# Editing a minibinder against a HicA family toxin

The target is a HicA family toxin from Bacteroidota, part of a type II toxin-antitoxin system.

Target sequence: MAVLDPKKAISNLLQKGFIKESSHHHYYEFWHDNKLVARTYSSHNGQELNDFLIASMAKQCGMPKKFFIEFAKCTKSKEDFINLLKEKGDI

Starting minibinder, 94 residues: NSKRRVLRRFRRFLRRQVRKYASDPDLEDVFNMFVAGFEAVDPDDLEAFEQVLVNVIDILRKLERSPEFSPAQKEALRRVRRMTERFLRRFRAN

A model of the two together, with the target as the first chain:
Amino acid sequence: MAVLDPKKAISNLLQKGFIKESSHHHYYEFWHDNKLVARTYSSHNGQELNDFLIASMAKQCGMPKKFFIEFAKCTKSKEDFINLLKEKGDI
Amino acid sequence: NSKRRVLRRFRRFLRRQVRKYASDPDLEDVFNMFVAGFEAVDPDDLEAFEQVLVNVIDILRKLERSPEFSPAQKEALRRVRRMTERFLRRFRAN
């Protein structure tokens, strides 16, 4: 059962090219060639990312759960994500 | 199959909450995450769906105690939790 620190996970998404949508929503978006490719909602402040929330964010990003965990921990790169999207035909 | 009917009705219930609270981004975010988590499960893995129901209940309990939500928002979260508890009981009974 996986647990992630929400602040660190979000910081790592931003470092890898996700963009924060600042408004009433806590959206983090990934754009490629001017197309919105992935969008995920943040968990609420202070709430640890448990296994269910991780699976939810992974689904929203178009990632397998294990890939998302590695991506959020910086053991998968932006280039790894681009390659995943190409393999899936999303880009 | 009765378990699958319960799950189909629960998915529909969650999507209704997303629409009902579309003008409340904090609640909409919560319910969209529940939809995504439900949709992440292998459709053939009924045991995993039981865990989805349990996790949704547990997360809602934490959110009902969070100072980040207004009393009105907490009442909505509580109503969804109570409904999810009914879905879990029906899921287990079938």

The site spans a target helix bearing F52, L53, S56 and Q60, strand residues Y27 and Y41, and polar loops around H24 and N45. The binder faces it mainly with its second and third helices. All structures and outcomes here are computed, not measured, and come from comparing predicted interfaces. Every edit is to the binder.

## N55S and L63D

On the third helix, N55 rests against target F52, and L63 grazes target Q47. The variant scores above the starting design, and both edits carry forward. S55 keeps the F52 contact, while D63 hydrogen-bonds to target N45. Aspartate plausibly suits this polar loop better than leucine does.

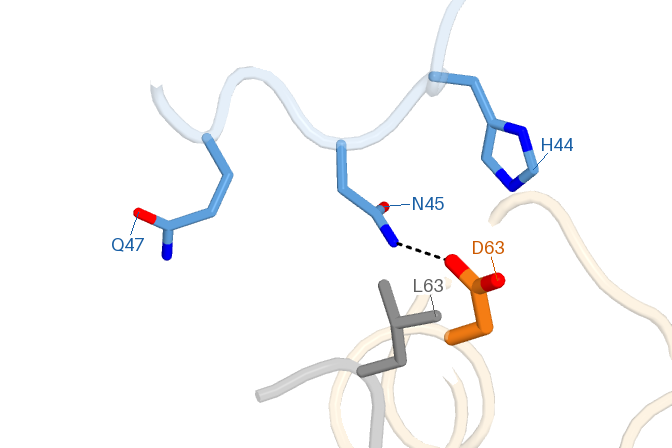
L63D beside target H44, N45 and Q47, with the old side chain gray, the new one orange and the target's residues blue. In every panel, a dashed line is a polar contact in that particular model; the text counts only contacts that most of the models share.

## F34M and S55R

F34, on the second helix, and S55 both lie against target F52. The pair is predicted to be deleterious and is dropped. R55 still meets F52, but M34 hardly reaches it, so lost aromatic packing may contribute.

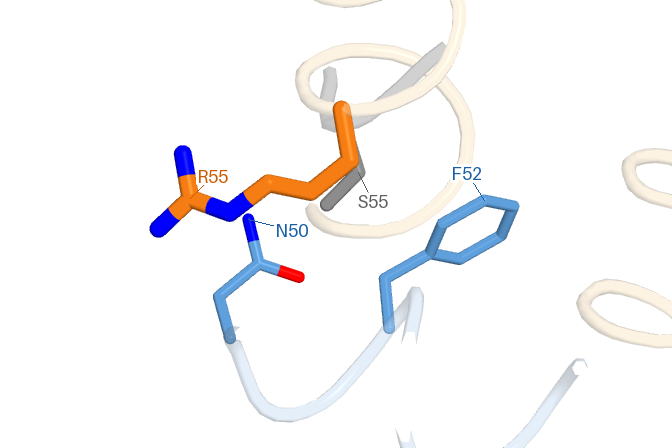
S55R with target N50 and F52.

## P25R, V52G and I59F

Binder P25 touches target H25, V52 touches target F52, and I59 meets both F52 and L53. Predicted affinity increases, and all three edits stay.

R25 forms a salt bridge with target E21, despite the like charge of target R39 nearby. F59 spreads across target S43, N45, Q47 and L53. Glycine may make room, since binder F38 replaces F34 against target F52. Binder S55 also gains a hydrogen bond to target N50. The credit cannot be divided among the edits.

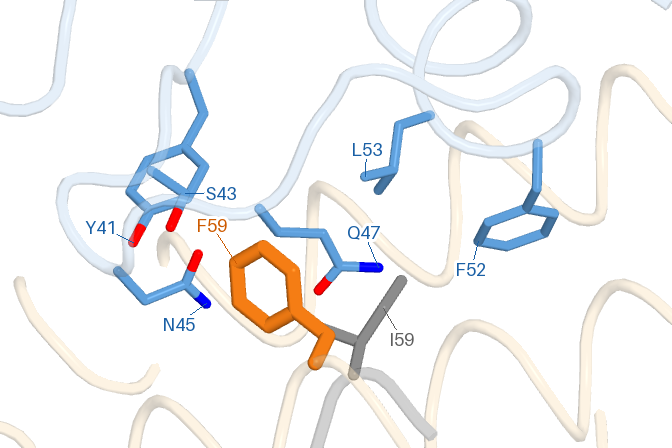
I59F among target Y41, S43, N45, Q47, F52 and L53.

## F34L and K62I

F34 now only brushes target F52, while K62, on the third helix, lies along target N45 and Q47. The calculation disfavors this variant, so it is set aside. Both replacements keep similar contacts, but binder E68 loses its hydrogen bond to target H44. Lysine's flexible, charged side chain may also fit the polar surroundings better.

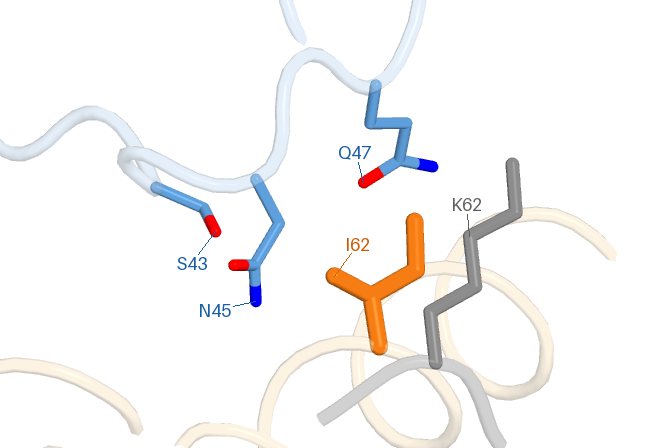
K62I near target S43, N45 and Q47.

## F34L, D58S and E68A

F34 and D58 sit at the margins, by target F52 and Q47 respectively. E68, in a binder loop, hydrogen-bonds to target H26 and H44. This combination underperforms in silico and is discarded. L34 and S58 remain marginal, while A68 touches H44 without either bond, which is the likeliest cost.

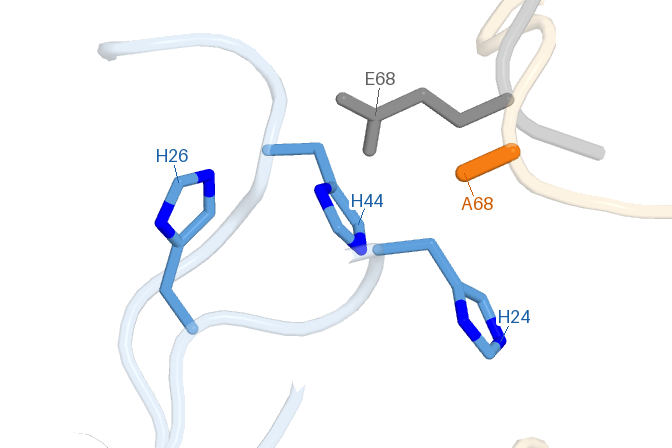
E68A with target H24, H26 and H44.

## F34Y, A36L and F59H

F34 skims target F52, A36 nestles against target K59 and Q60, and binder F59 covers target S43, N45, Q47 and L53. The variant scores below the best design so far, which stands.

Y34 stays peripheral, L36 retains only Q60, and H59 gives up S43, though it makes a backbone hydrogen bond to N45. Binder A40 also leaves target A55, suggesting that leucine pushes the helices apart.

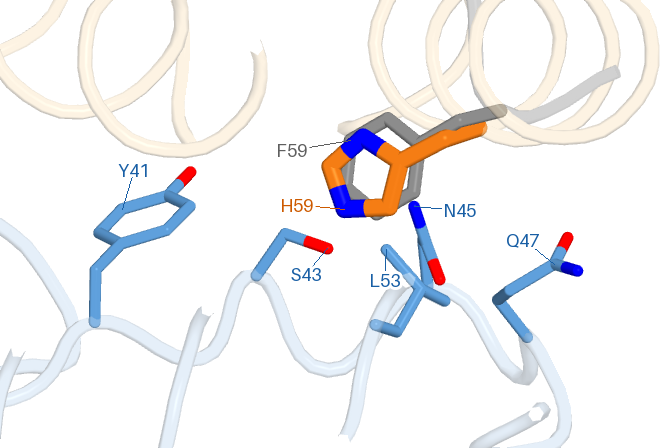
F59H among target Y41, S43, N45, Q47 and L53.

## A36R and E68L

A36 sits against target K59 and Q60, and E68 bonds to target H26 and H44. Predicted affinity decreases sharply, and neither edit is kept. R36 makes only glancing contact, perhaps too long and too positive beside the target's lysine. L68 touches target H25 and H44, but its side chain cannot hydrogen-bond.

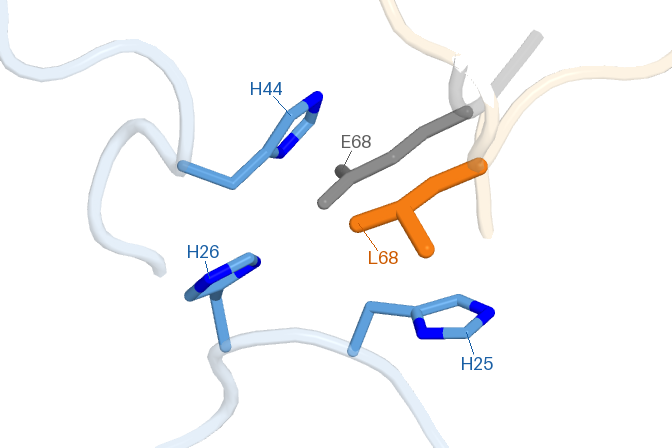
E68L beside target H25, H26 and H44.

## D29G and M33Y

On the second helix, D29 hydrogen-bonds to target Y27 and touches Y41. M33 contacts target Y41 and L53, with a backbone hydrogen bond to S56. The calculation favors the pair, which joins the best design so far.

G29 bonds to Y27 through the backbone. Y33 preserves methionine's contacts and adds packing against target S56 and M57. The ring probably fills this largely hydrophobic patch more completely, though its effect is not isolated.

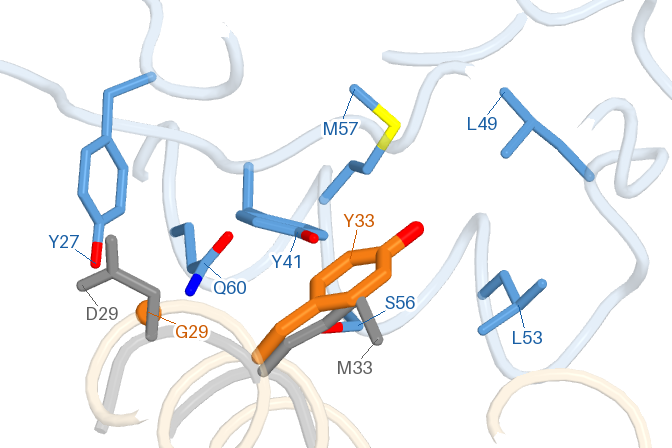
M33Y and D29G with target Y27, Y41, L49, L53, S56, M57 and Q60.

## V30Y and G52M

V30 leans on target Y41, and binder G52 scarcely meets target F52. The variant falls far below the best design so far and is rejected. Y30 keeps the Y41 contact. M52 reaches F52, as does binder F34, but binder F38 loses it, so filling the space may displace a better partner.

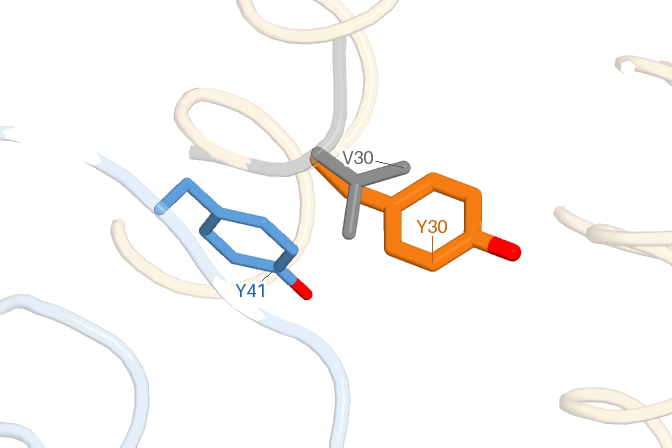
V30Y against target Y41.

## N32E, A36W and F59Q

N32 grazes target Q60, and A36 meets target K59 and Q60. Binder F59 reaches from target Y41 and L53 into the N45 loop. These edits are predicted to be strongly deleterious and go no further.

E32 remains marginal, W36 loses Q60, and Q59 trades broad packing for a hydrogen bond to Y41. The salt bridge from binder R25 to target E21 also disappears. Crowding at binder position 36 and the missing ring are both plausible causes.

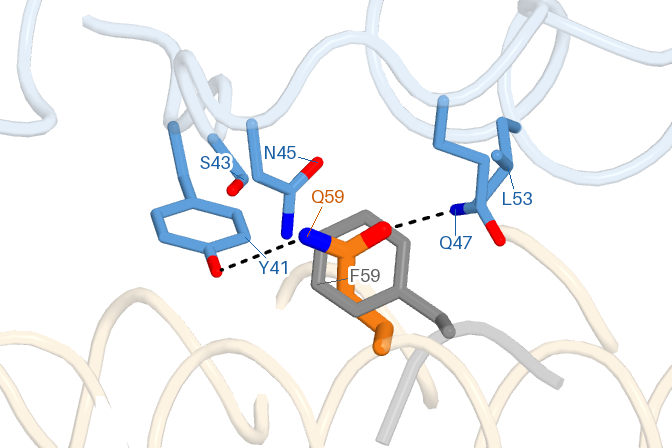
F59Q with target Y41, S43, N45, Q47 and L53.

## K62A and E68G

K62 lies along target N45 and Q47, hydrogen-bonding to the latter, while E68 bonds to target H26. The shortened variant underperforms in silico and is not retained. A62 keeps only N45, and G68 just skims target H44. Both side chains seem to need their reach and polar tips.

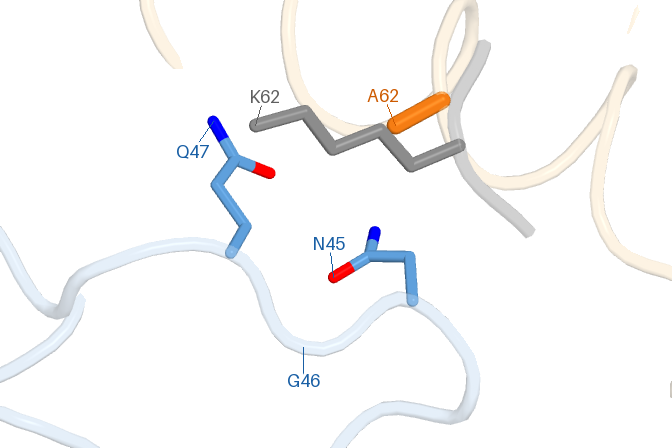
K62A near target N45, G46 and Q47.

## Q51K and D58N

On the third helix, Q51 has no stable target partner, and D58 lightly touches target Q47. This pair is predicted to be beneficial and carries forward.

K51 and N58 are just as peripheral. Elsewhere, binder R25 gains a backbone hydrogen bond to target H24 and binder E68 settles against target H44, while binder D26 and D63 lose bonds to target H24 and S43. The contacts do not clearly explain the gain.

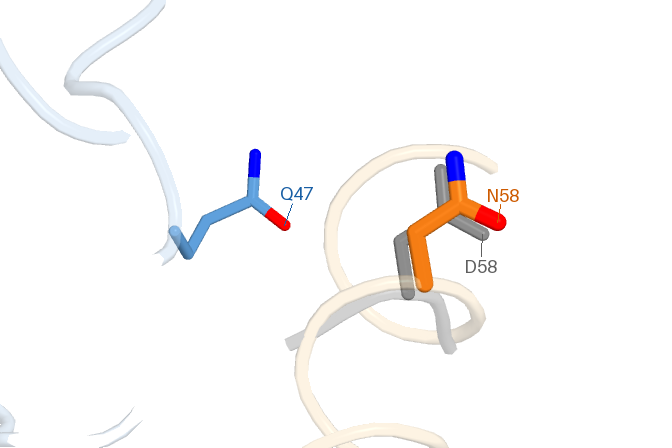
D58N beside target Q47.

## E39R, F59A and E68R

Binder E39 brushes target K59. Binder F59 covers target S43, Q47 and L53, and E68 bonds to target H26 and H44. The calculation strongly disfavors the set, and it is dropped.

Binder R39 now lies against the target's lysine, pairing like charges. A59 retains only a faint touch on target N45, and R68 holds H26 but loses H44. The space vacated by the ring is probably a substantial cost.

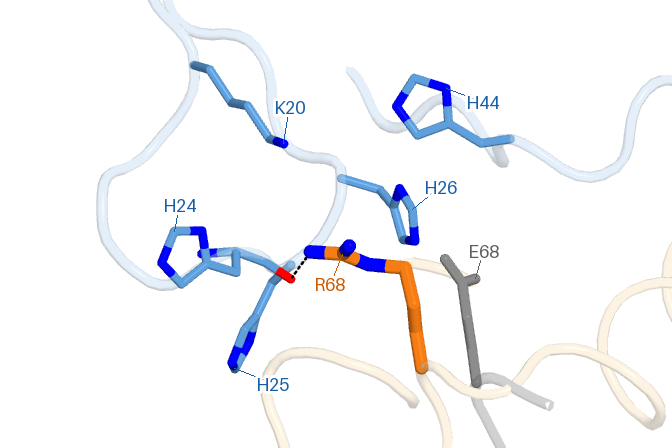
E68R with target K20, H24, H25, H26 and H44.

## G37L, F38T and K62R

On the second helix, G37 lies just within reach of target F52 and S56, and F38 rests on F52. K62 meets target N45 and Q47. The variant underperforms by a wide margin in silico and is discarded.

R62 keeps lysine's partners. L37 reaches F52, but T38 has no lasting contact, and binder S55 loses F52 too. Leucine apparently cannot replace the aromatic packing.

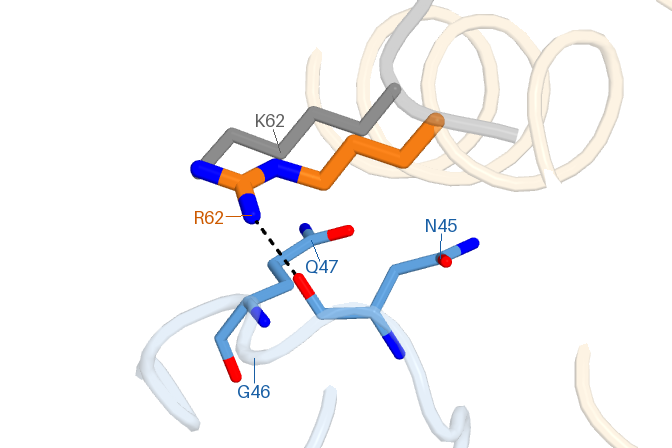
K62R beside target N45, G46 and Q47.

## F59L and K62A

Together, binder F59 and K62 cover target S43, N45, Q47 and L53. Predicted affinity drops steeply, so both original residues stay. L59 holds only L53, A62 holds only N45, and binder E68 loses target H44. Hydrophobicity alone seems insufficient at position 59, where a broad ring can span the target's helix and loop.

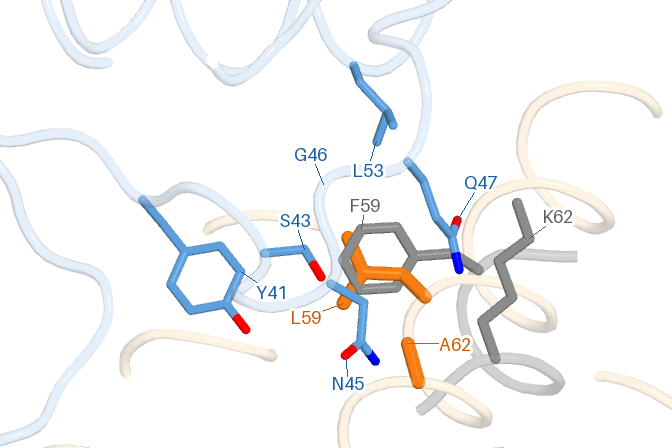
F59L and K62A among target Y41, S43, N45, G46, Q47 and L53.

## G52L and E68L

Binder G52 makes minimal contact with target F52, and E68 bonds to target H26 and H44. The pair scores far below the best design so far and is rejected. L68 touches H44 but loses both bonds. L52 reaches F52 while binder F38 loses it, echoing methionine and again suggesting competition for space.

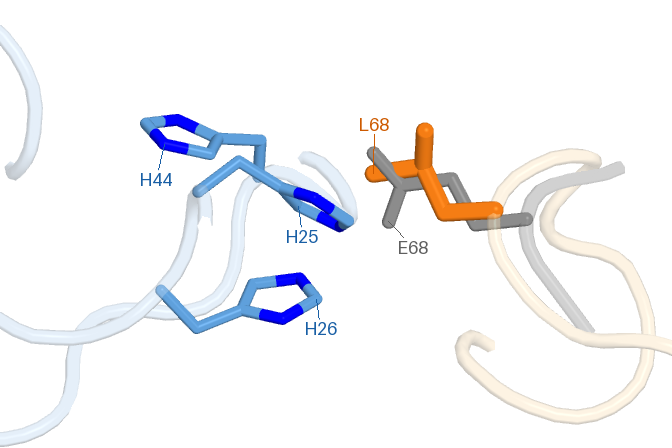
E68L near target H25, H26 and H44.

## A36F and F59H

A36 fits against target S56, K59 and Q60, while binder F59 spans target S43, Q47 and L53. The edits are predicted to be highly deleterious and are not kept. F36 loses S56, and binder A40 parts from target A55, as it did with leucine and tryptophan. H59 offers just a hydrogen bond to Q47, probably a poor exchange for hydrophobic packing.

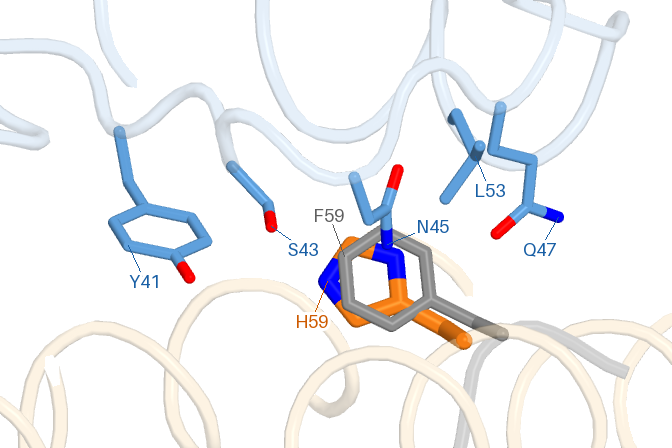
F59H with target Y41, S43, N45, Q47 and L53.

## What this target wants

The best design overall carries P25R, D29G, M33Y, Q51K, V52G, N55S, D58N, I59F and L63D. It scores far above the start, with a confidently predicted interface.

Final sequence: NSKRRVLRRFRRFLRRQVRKYASDRDLEGVFNYFVAGFEAVDPDDLEAFEKGLVSVINFLRKDERSPEFSPAQKEALRRVRRMTERFLRRFRAN

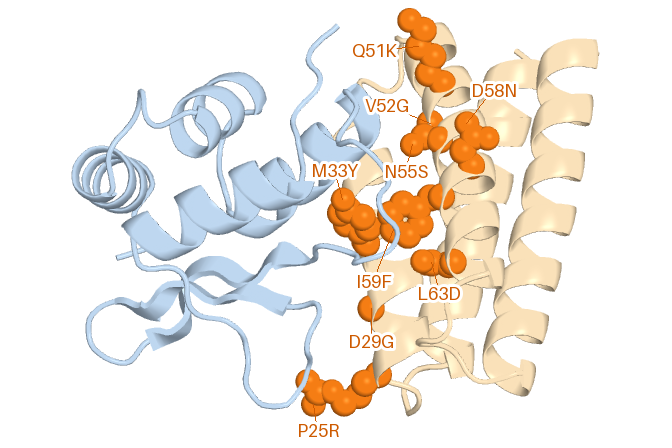
The whole final complex, with the target pale blue, the binder pale orange and side chains that differ from the start as orange spheres.

Because edits always come in groups, preferences at single positions are inferences. The predictions favor an aromatic core on the binder: Y33 against target Y41, L53, S56 and M57, F38 against target F52, and F59 between target L53 and the N45 loop. They also favor small binder residues where space looks tight, with alanine at 36 and glycine at 52.

Around that core, they favor polar partners: binder R25 for target E21, S55 for target N50, K62 and D63 for the N45 loop, and E68 for target H26 and H44. They disfavor designs that enlarge binder positions 36 or 52, replace binder F38 or F59, or give up K62 or E68, even when the new side chain still touches the target.